# Designing an antibody Fv against a ribonuclease HI family protein

The target is a ribonuclease HI family protein from an Anaerolineales bacterium.

Target sequence, possibly a single domain: MNLLTMRQNNGPAQPLTIYVDGSLRNLSDAGAAAIALAPGGYFLGWLSRKLARMTNNEAEYNAVLLGLDLAQCLGRRTVEIRSDSEVVVRQVMGLSRVNSTRLRPLHRQTCARIAQFEQVRLHHVPREQNMMADALATLAAAGQLVRMP

Starting Fv, with heavy chain (HC) and light chain (LC) each numbered sequentially: VH: EVQLQESGPSLVKPSQTLSLTCSVTGDSITSADWSWIRKFPGNKLEYMGYISYRGNTDYHPSLKSRISITRDTSKNQYYLQLNSVTTEDTATYYCARGRLDYWGQGTSVTVSS VL: DIVLTQSPATLSVTPGDSVSLSCRASQSVDKDLHWYQQKSHESPRLLIKYTDIRASGIPSRFSGSGSGTDFTLSINSVETEDFGMYFCQQSIDDIATFGGGTKLEIK

Every complex described here is a computer model, and every outcome is a prediction drawn from such models, not a measurement.

## Around target R97 and R90

What does LC D94R, a charge reversal in CDR-L3, do to the starting design?

Result: The variant is a far poorer predicted binder than the start, which remains the reference. LC D94 forms a salt bridge and a backbone hydrogen bond with target R97, and also hydrogen-bonds to target N99. With arginine there, the Fv cannot be placed reliably, plausibly because attraction to target R97 turns into repulsion.

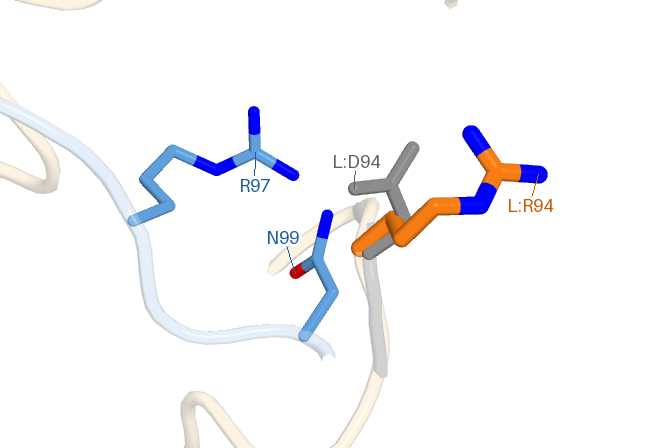
LC D94R overlaid on the reference pose, with the old side chain gray, the new one orange, and target R97 and N99 blue. These views use one predicted model apiece and draw its polar contacts as dashes; some don't hold up in repeat predictions, and the text doesn't count them.

How does HC G98T in CDR-H3 fare?

Result: It is far inferior by the score. The glycine only grazes target G94, L95 and R97, and the variant has no dependable binding model. Such light contacts do not explain the loss, though threonine may crowd the loop or alter its shape.

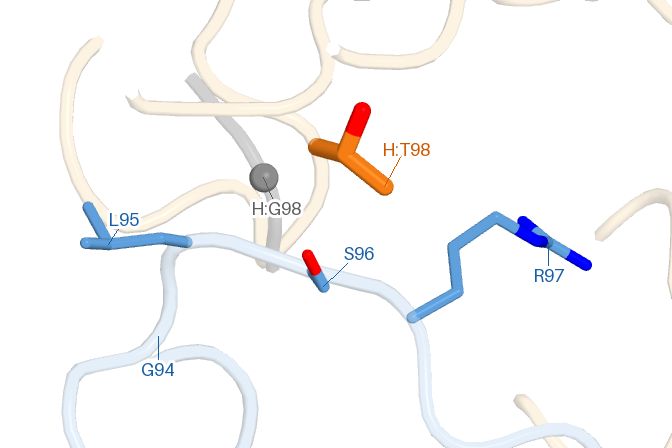
HC G98T beside target G94, L95, S96 and R97.

What follows from HC Y50R in CDR-H2?

Result: The change is predicted to be severely damaging. The tyrosine lies against target R97 and hydrogen-bonds to it, whereas the variant's position on the target is uncertain. A positive charge facing that arginine is a likely cause.

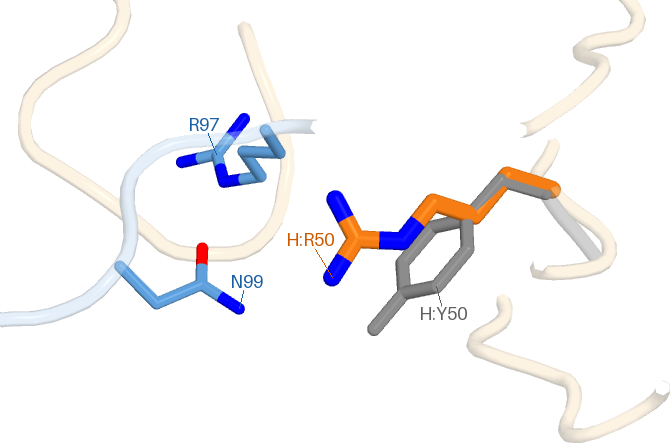
HC Y50R with target R97 and N99.

What happens with LC K31L + LC D94R, in CDR-L1 and CDR-L3?

Result: The pair is far inferior to the reference by the score. LC K31 rests against target R108 and LC D94 pairs with target R97, but no convincing complex emerges once both are replaced. LC D94R alone is already very damaging in this background, so the leucine's effect is unknown.

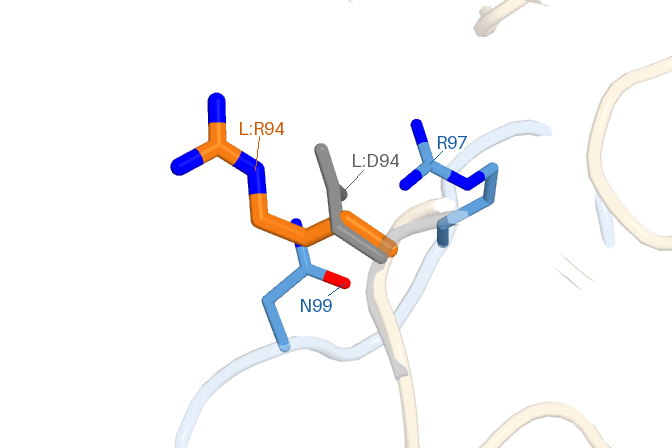
LC D94R overlaid on the reference pose near target R97 and N99.

How does the design respond to HC Y53D in CDR-H2?

Result: It becomes a much poorer predicted binder. The tyrosine packs against target R90, and the variant yields no trustworthy arrangement. Aspartate could in principle pair with arginine, so the loss suggests that this spot needs the reach and broad surface of a ring.

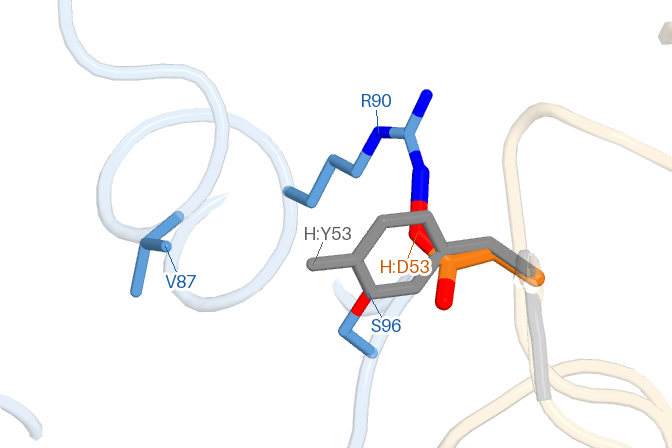
HC Y53D with target V87, R90 and S96.

## CDR-L1 and the CDR3 loops

What does LC D30E, which lengthens an acid in CDR-L1, do?

Result: It is predicted to be tolerated, with no real gain, and is not kept. The aspartate just brushes target R108, and the glutamate makes no lasting contact, as fits a position at the rim of the interface.

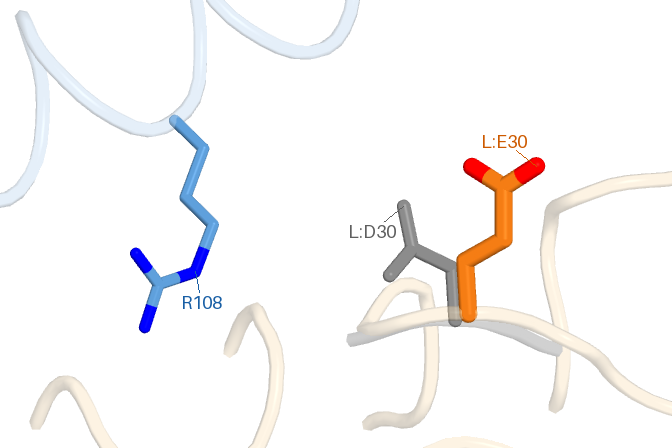
LC D30E near target R108.

How does HC R99T + LC A96L, one change in each CDR3, fare?

Result: The variant is a better predicted binder and becomes the reference. HC R99 lies against target G94 and H107, with a hydrogen bond between its backbone and that of G94. The threonine also bonds to the G94 backbone and packs against target G94 and S96. LC L96 reaches target R97, where alanine has no steady contact.

Nearby, HC Y47 gains a hydrogen bond to target R97, and HC Y50 gains one to target N99. HC R97 loses its packing against target L95, and LC D94 loses its salt bridge to target R97. A closer fit around the target loop may explain the gain, but neither change can be credited alone.

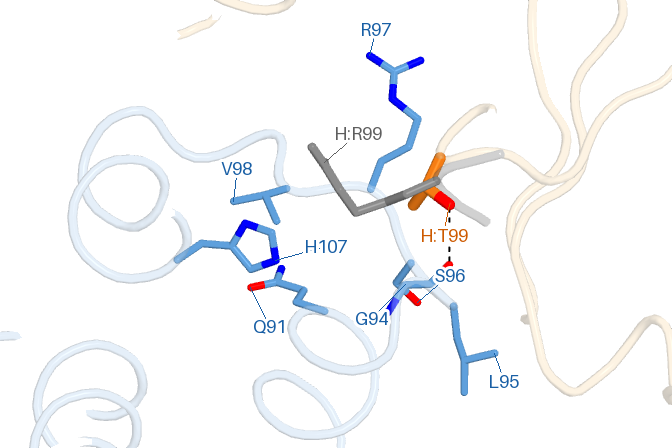
HC R99T with target G94, L95, S96, R97 and H107.

What comes of placing acids in both CDR3 loops with HC T99E + LC I92E?

Result: The combination is predicted to be highly damaging. In the reference, HC T99 bonds to the backbone of target G94, and the LC I92 backbone bonds to target R104. The variant cannot be positioned with confidence. Either change could be responsible, but added negative charge does not automatically suit this arginine-rich surface.

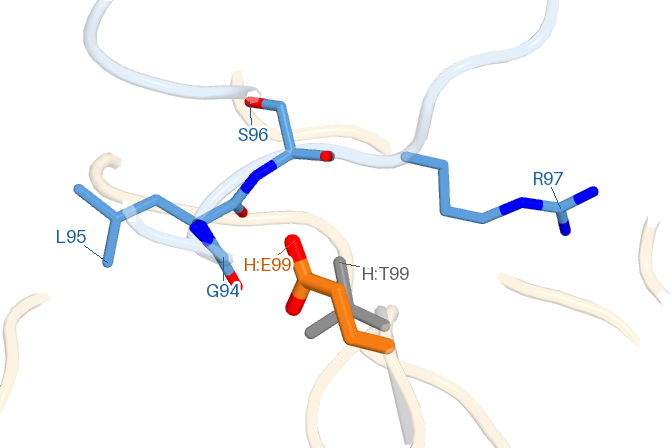
HC T99E overlaid on the reference pose beside target G94, L95, S96 and R97.

What is the effect of HC Y53F + HC T99S?

Result: The variant is about level by the score, so the reference stands. Phenylalanine packs against target R90 as tyrosine does, suggesting that the ring matters more than its hydroxyl. Serine keeps threonine's contacts with target G94 and adds a bond between the backbones, but no longer packs against target S96. HC R97 regains its contact with target L95.

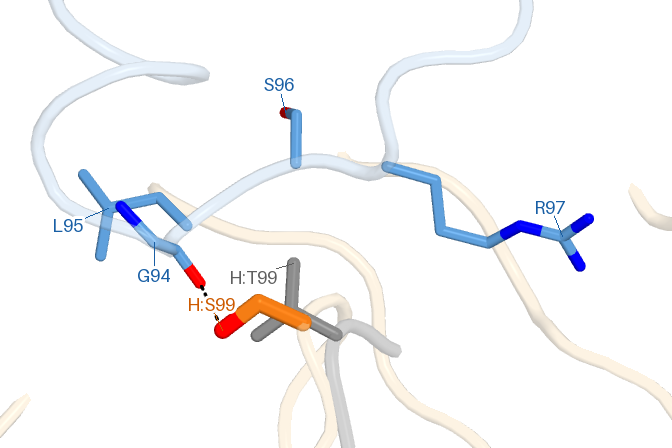
HC T99S beside target G94, L95, S96 and R97.

## Along the target loop and the neighboring helix

How does HC S31Y + HC D33W, which puts aromatic rings in CDR-H1, fare?

Result: It is a far poorer predicted binder. The HC S31 backbone bonds to target R90. HC D33 pairs backbone to backbone with target L95, touches S96 and bonds to the backbone of target R97. The variant has no reliable pose, perhaps because added bulk blocks this close approach, though the two changes cannot be separated.

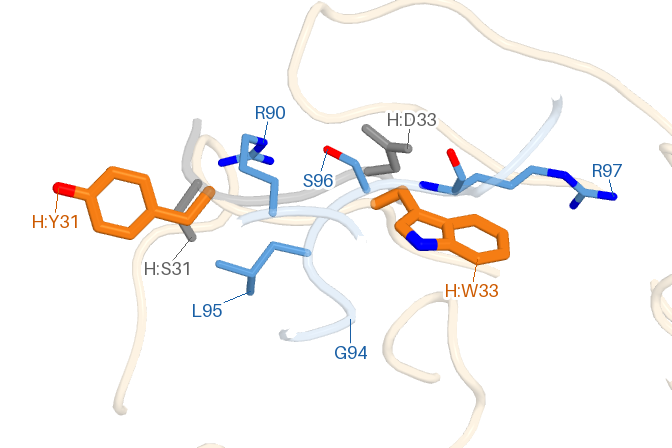
HC S31Y + HC D33W with target R90, L95, S96 and R97.

What follows from HC G98Q + LC Y50E, in CDR-H3 and CDR-L2?

Result: By the score, this variant is far inferior. HC G98 only skims target R97, while LC Y50 hydrogen-bonds to target H107 and lies against H107 and R108 on the helix. No clear binding arrangement remains. Losing the ring, losing the glycine or both could account for that.

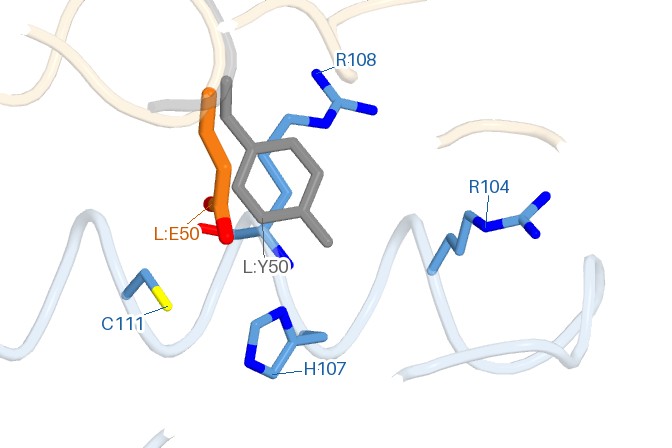
LC Y50E overlaid on the reference pose with target R104, H107, R108 and C111.

What happens with HC D33G + HC T99E?

Result: Together they are predicted to be severely damaging. Both original residues hydrogen-bond to the backbone of the target loop from G94 to R97, and without them the model finds no secure placement. Both variants carrying HC E99 fare badly, which casts suspicion on it without isolating it.

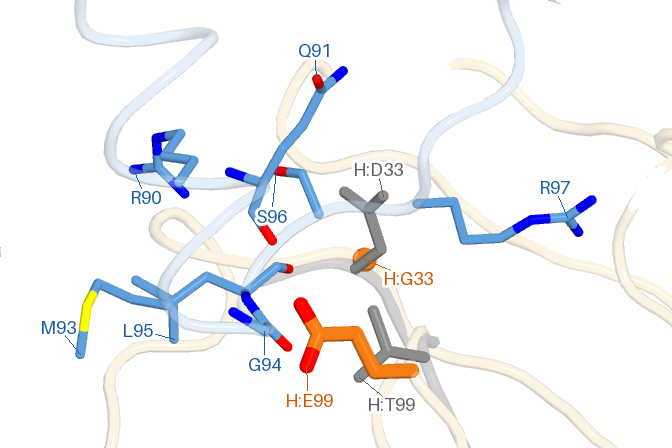
HC D33G + HC T99E overlaid on the reference pose near target G94, L95, S96 and R97.

## CDR-H2 and the light-chain loops

What does removing a hydroxyl with HC Y50F do?

Result: The variant is a poorer predicted binder. Tyrosine packs against target R97 and hydrogen-bonds to target N99, while phenylalanine loses that bond and hardly reaches the arginine. HC R97 again touches target L95, but this apparently does not make up for the missing polar group.

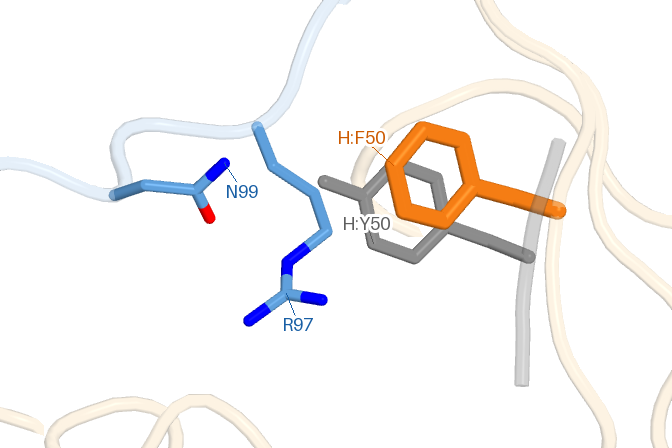
HC Y50F with target R97 and N99.

How does the design respond to LC I92G in CDR-L3?

Result: It is inferior by the score. The backbone hydrogen bond to target R104 survives, while HC T99 loses its packing against target S96. The direct contact does not explain the decline; glycine may leave CDR-L3 too flexible.

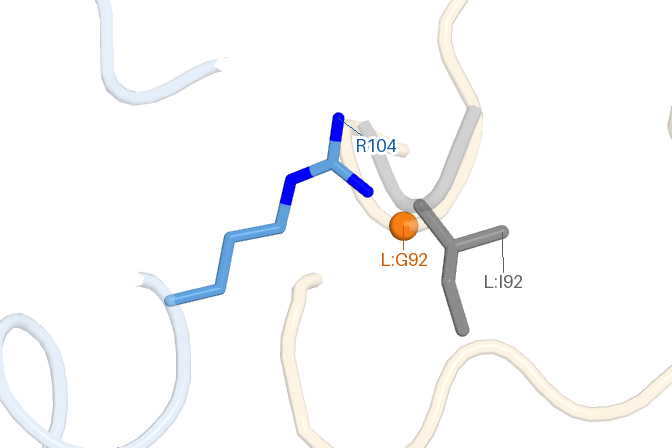
LC I92G near target R104.

What is the effect of HC Y50E, which replaces the ring with an acid?

Result: The change is predicted to be advantageous and joins HC R99T + LC A96L in the reference. Glutamate gives up tyrosine's packing against target R97 and its bond to N99, touching the arginine only lightly. HC D33 and HC Y47 also lose hydrogen bonds to target R97, and HC D33 stops packing against target S96.

These contacts do not explain the gain. Attraction to the positive charge of target R97 is a reasonable inference, consistent with arginine faring very badly at HC 50 and nonpolar phenylalanine trailing tyrosine.

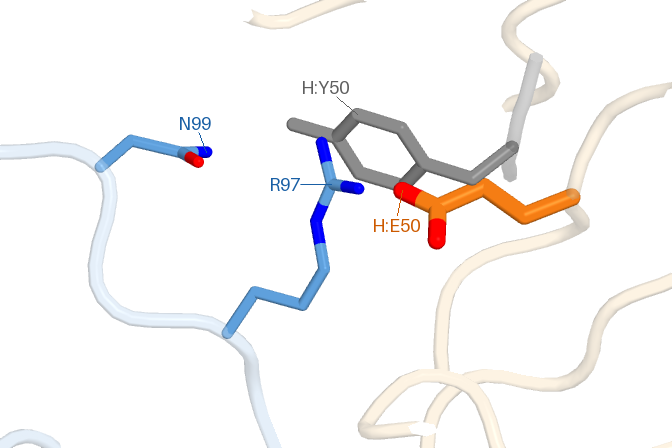
HC Y50E with target R97 and N99.

What comes of LC D52N, which removes a charge from CDR-L2?

Result: It is predicted to be tolerated, about equal to the reference, and is not carried forward. Aspartate forms a salt bridge with target R108, whereas asparagine has no stable contact. A close approach between the positive charges of LC K31 and target R108 also disappears, so the two effects may cancel.

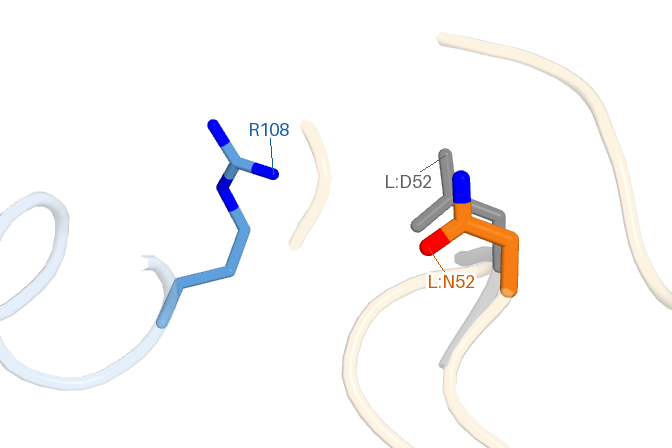
LC D52N near target R108.

What does LC D94R do to the current reference?

Result: The variant is superior by the score and becomes the reference. Arginine keeps the backbone hydrogen bond to target R97, and neighboring LC D93 adds another through its own backbone.

The same change is very damaging in the starting design, where LC D94 has a salt bridge to lose. Here that bridge is already gone, and HC E50 may balance the charge of target R97 instead. No variant establishes which of the intervening changes makes the difference.

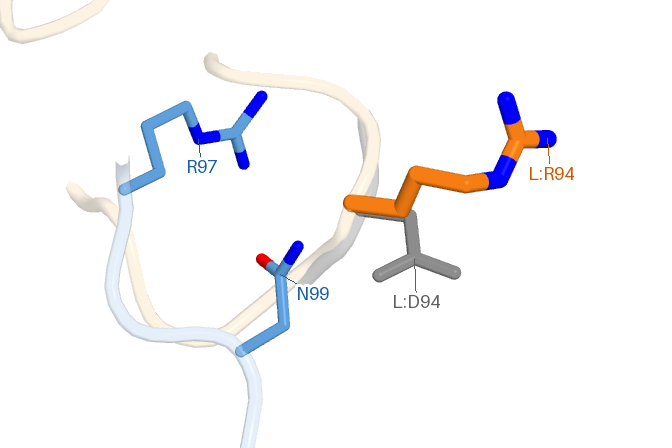
LC D94R with target R97 and N99.

## The whole interface

The best design overall carries HC Y50E + HC R99T + LC D94R + LC A96L. It is a far better predicted binder than the start, and its interface is modeled with confidence. In this complex, HC E50 forms a salt bridge with target R97.

Final sequence: VH: EVQLQESGPSLVKPSQTLSLTCSVTGDSITSADWSWIRKFPGNKLEYMGEISYRGNTDYHPSLKSRISITRDTSKNQYYLQLNSVTTEDTATYYCARGTLDYWGQGTSVTVSS VL: DIVLTQSPATLSVTPGDSVSLSCRASQSVDKDLHWYQQKSHESPRLLIKYTDIRASGIPSRFSGSGSGTDFTLSINSVETEDFGMYFCQQSIDRILTFGGGTKLEIK

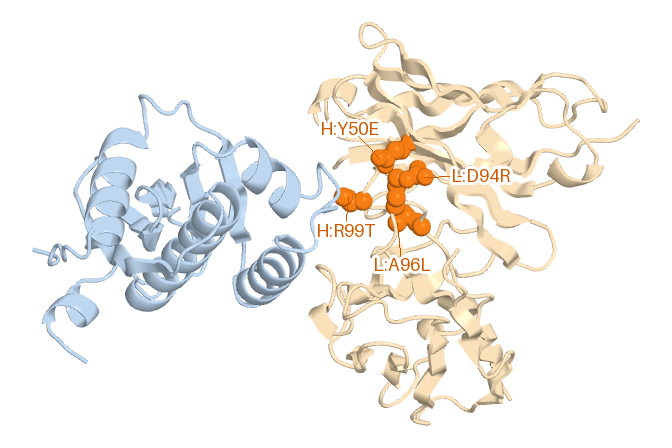
The final complex, with the target pale blue, the binder pale orange and the side chains that differ from the start as orange spheres.

What does this target want from a binder?

The predictions favor a close fit to the target loop from G94 to R97. HC A32 and HC D33 hold target L95, while HC R97 and a small hydroxyl residue at HC 99 bond to the backbone of target G94. Threonine serves at HC 99, and serine appears comparable. Target R97 is best met by an acid at HC 50, leucine packing from LC 96, and the backbones of LC 93 and LC 94. Arginine at LC 94 is favored only with the other retained changes in place.

On the helices, the models favor an aromatic ring at HC 53 against target R90. They also retain LC Y50 against target H107 and R108, the acid LC D32 paired with target R104, and LC K49 and hydrophobic LC I53 over target C111. LC 30 and LC 52 accept conservative changes.

The predictions argue against arginine or phenylalanine at HC 50, aspartate at HC 53, glycine at LC 92, and replacing HC G98. Bulky CDR-H1 residues, loss of HC D33, and glutamate at HC 99, LC 50 or LC 92 are also suspect, though that evidence comes only from paired changes. On this positively charged surface, the predicted value of a charge depends on where it sits and what surrounds it.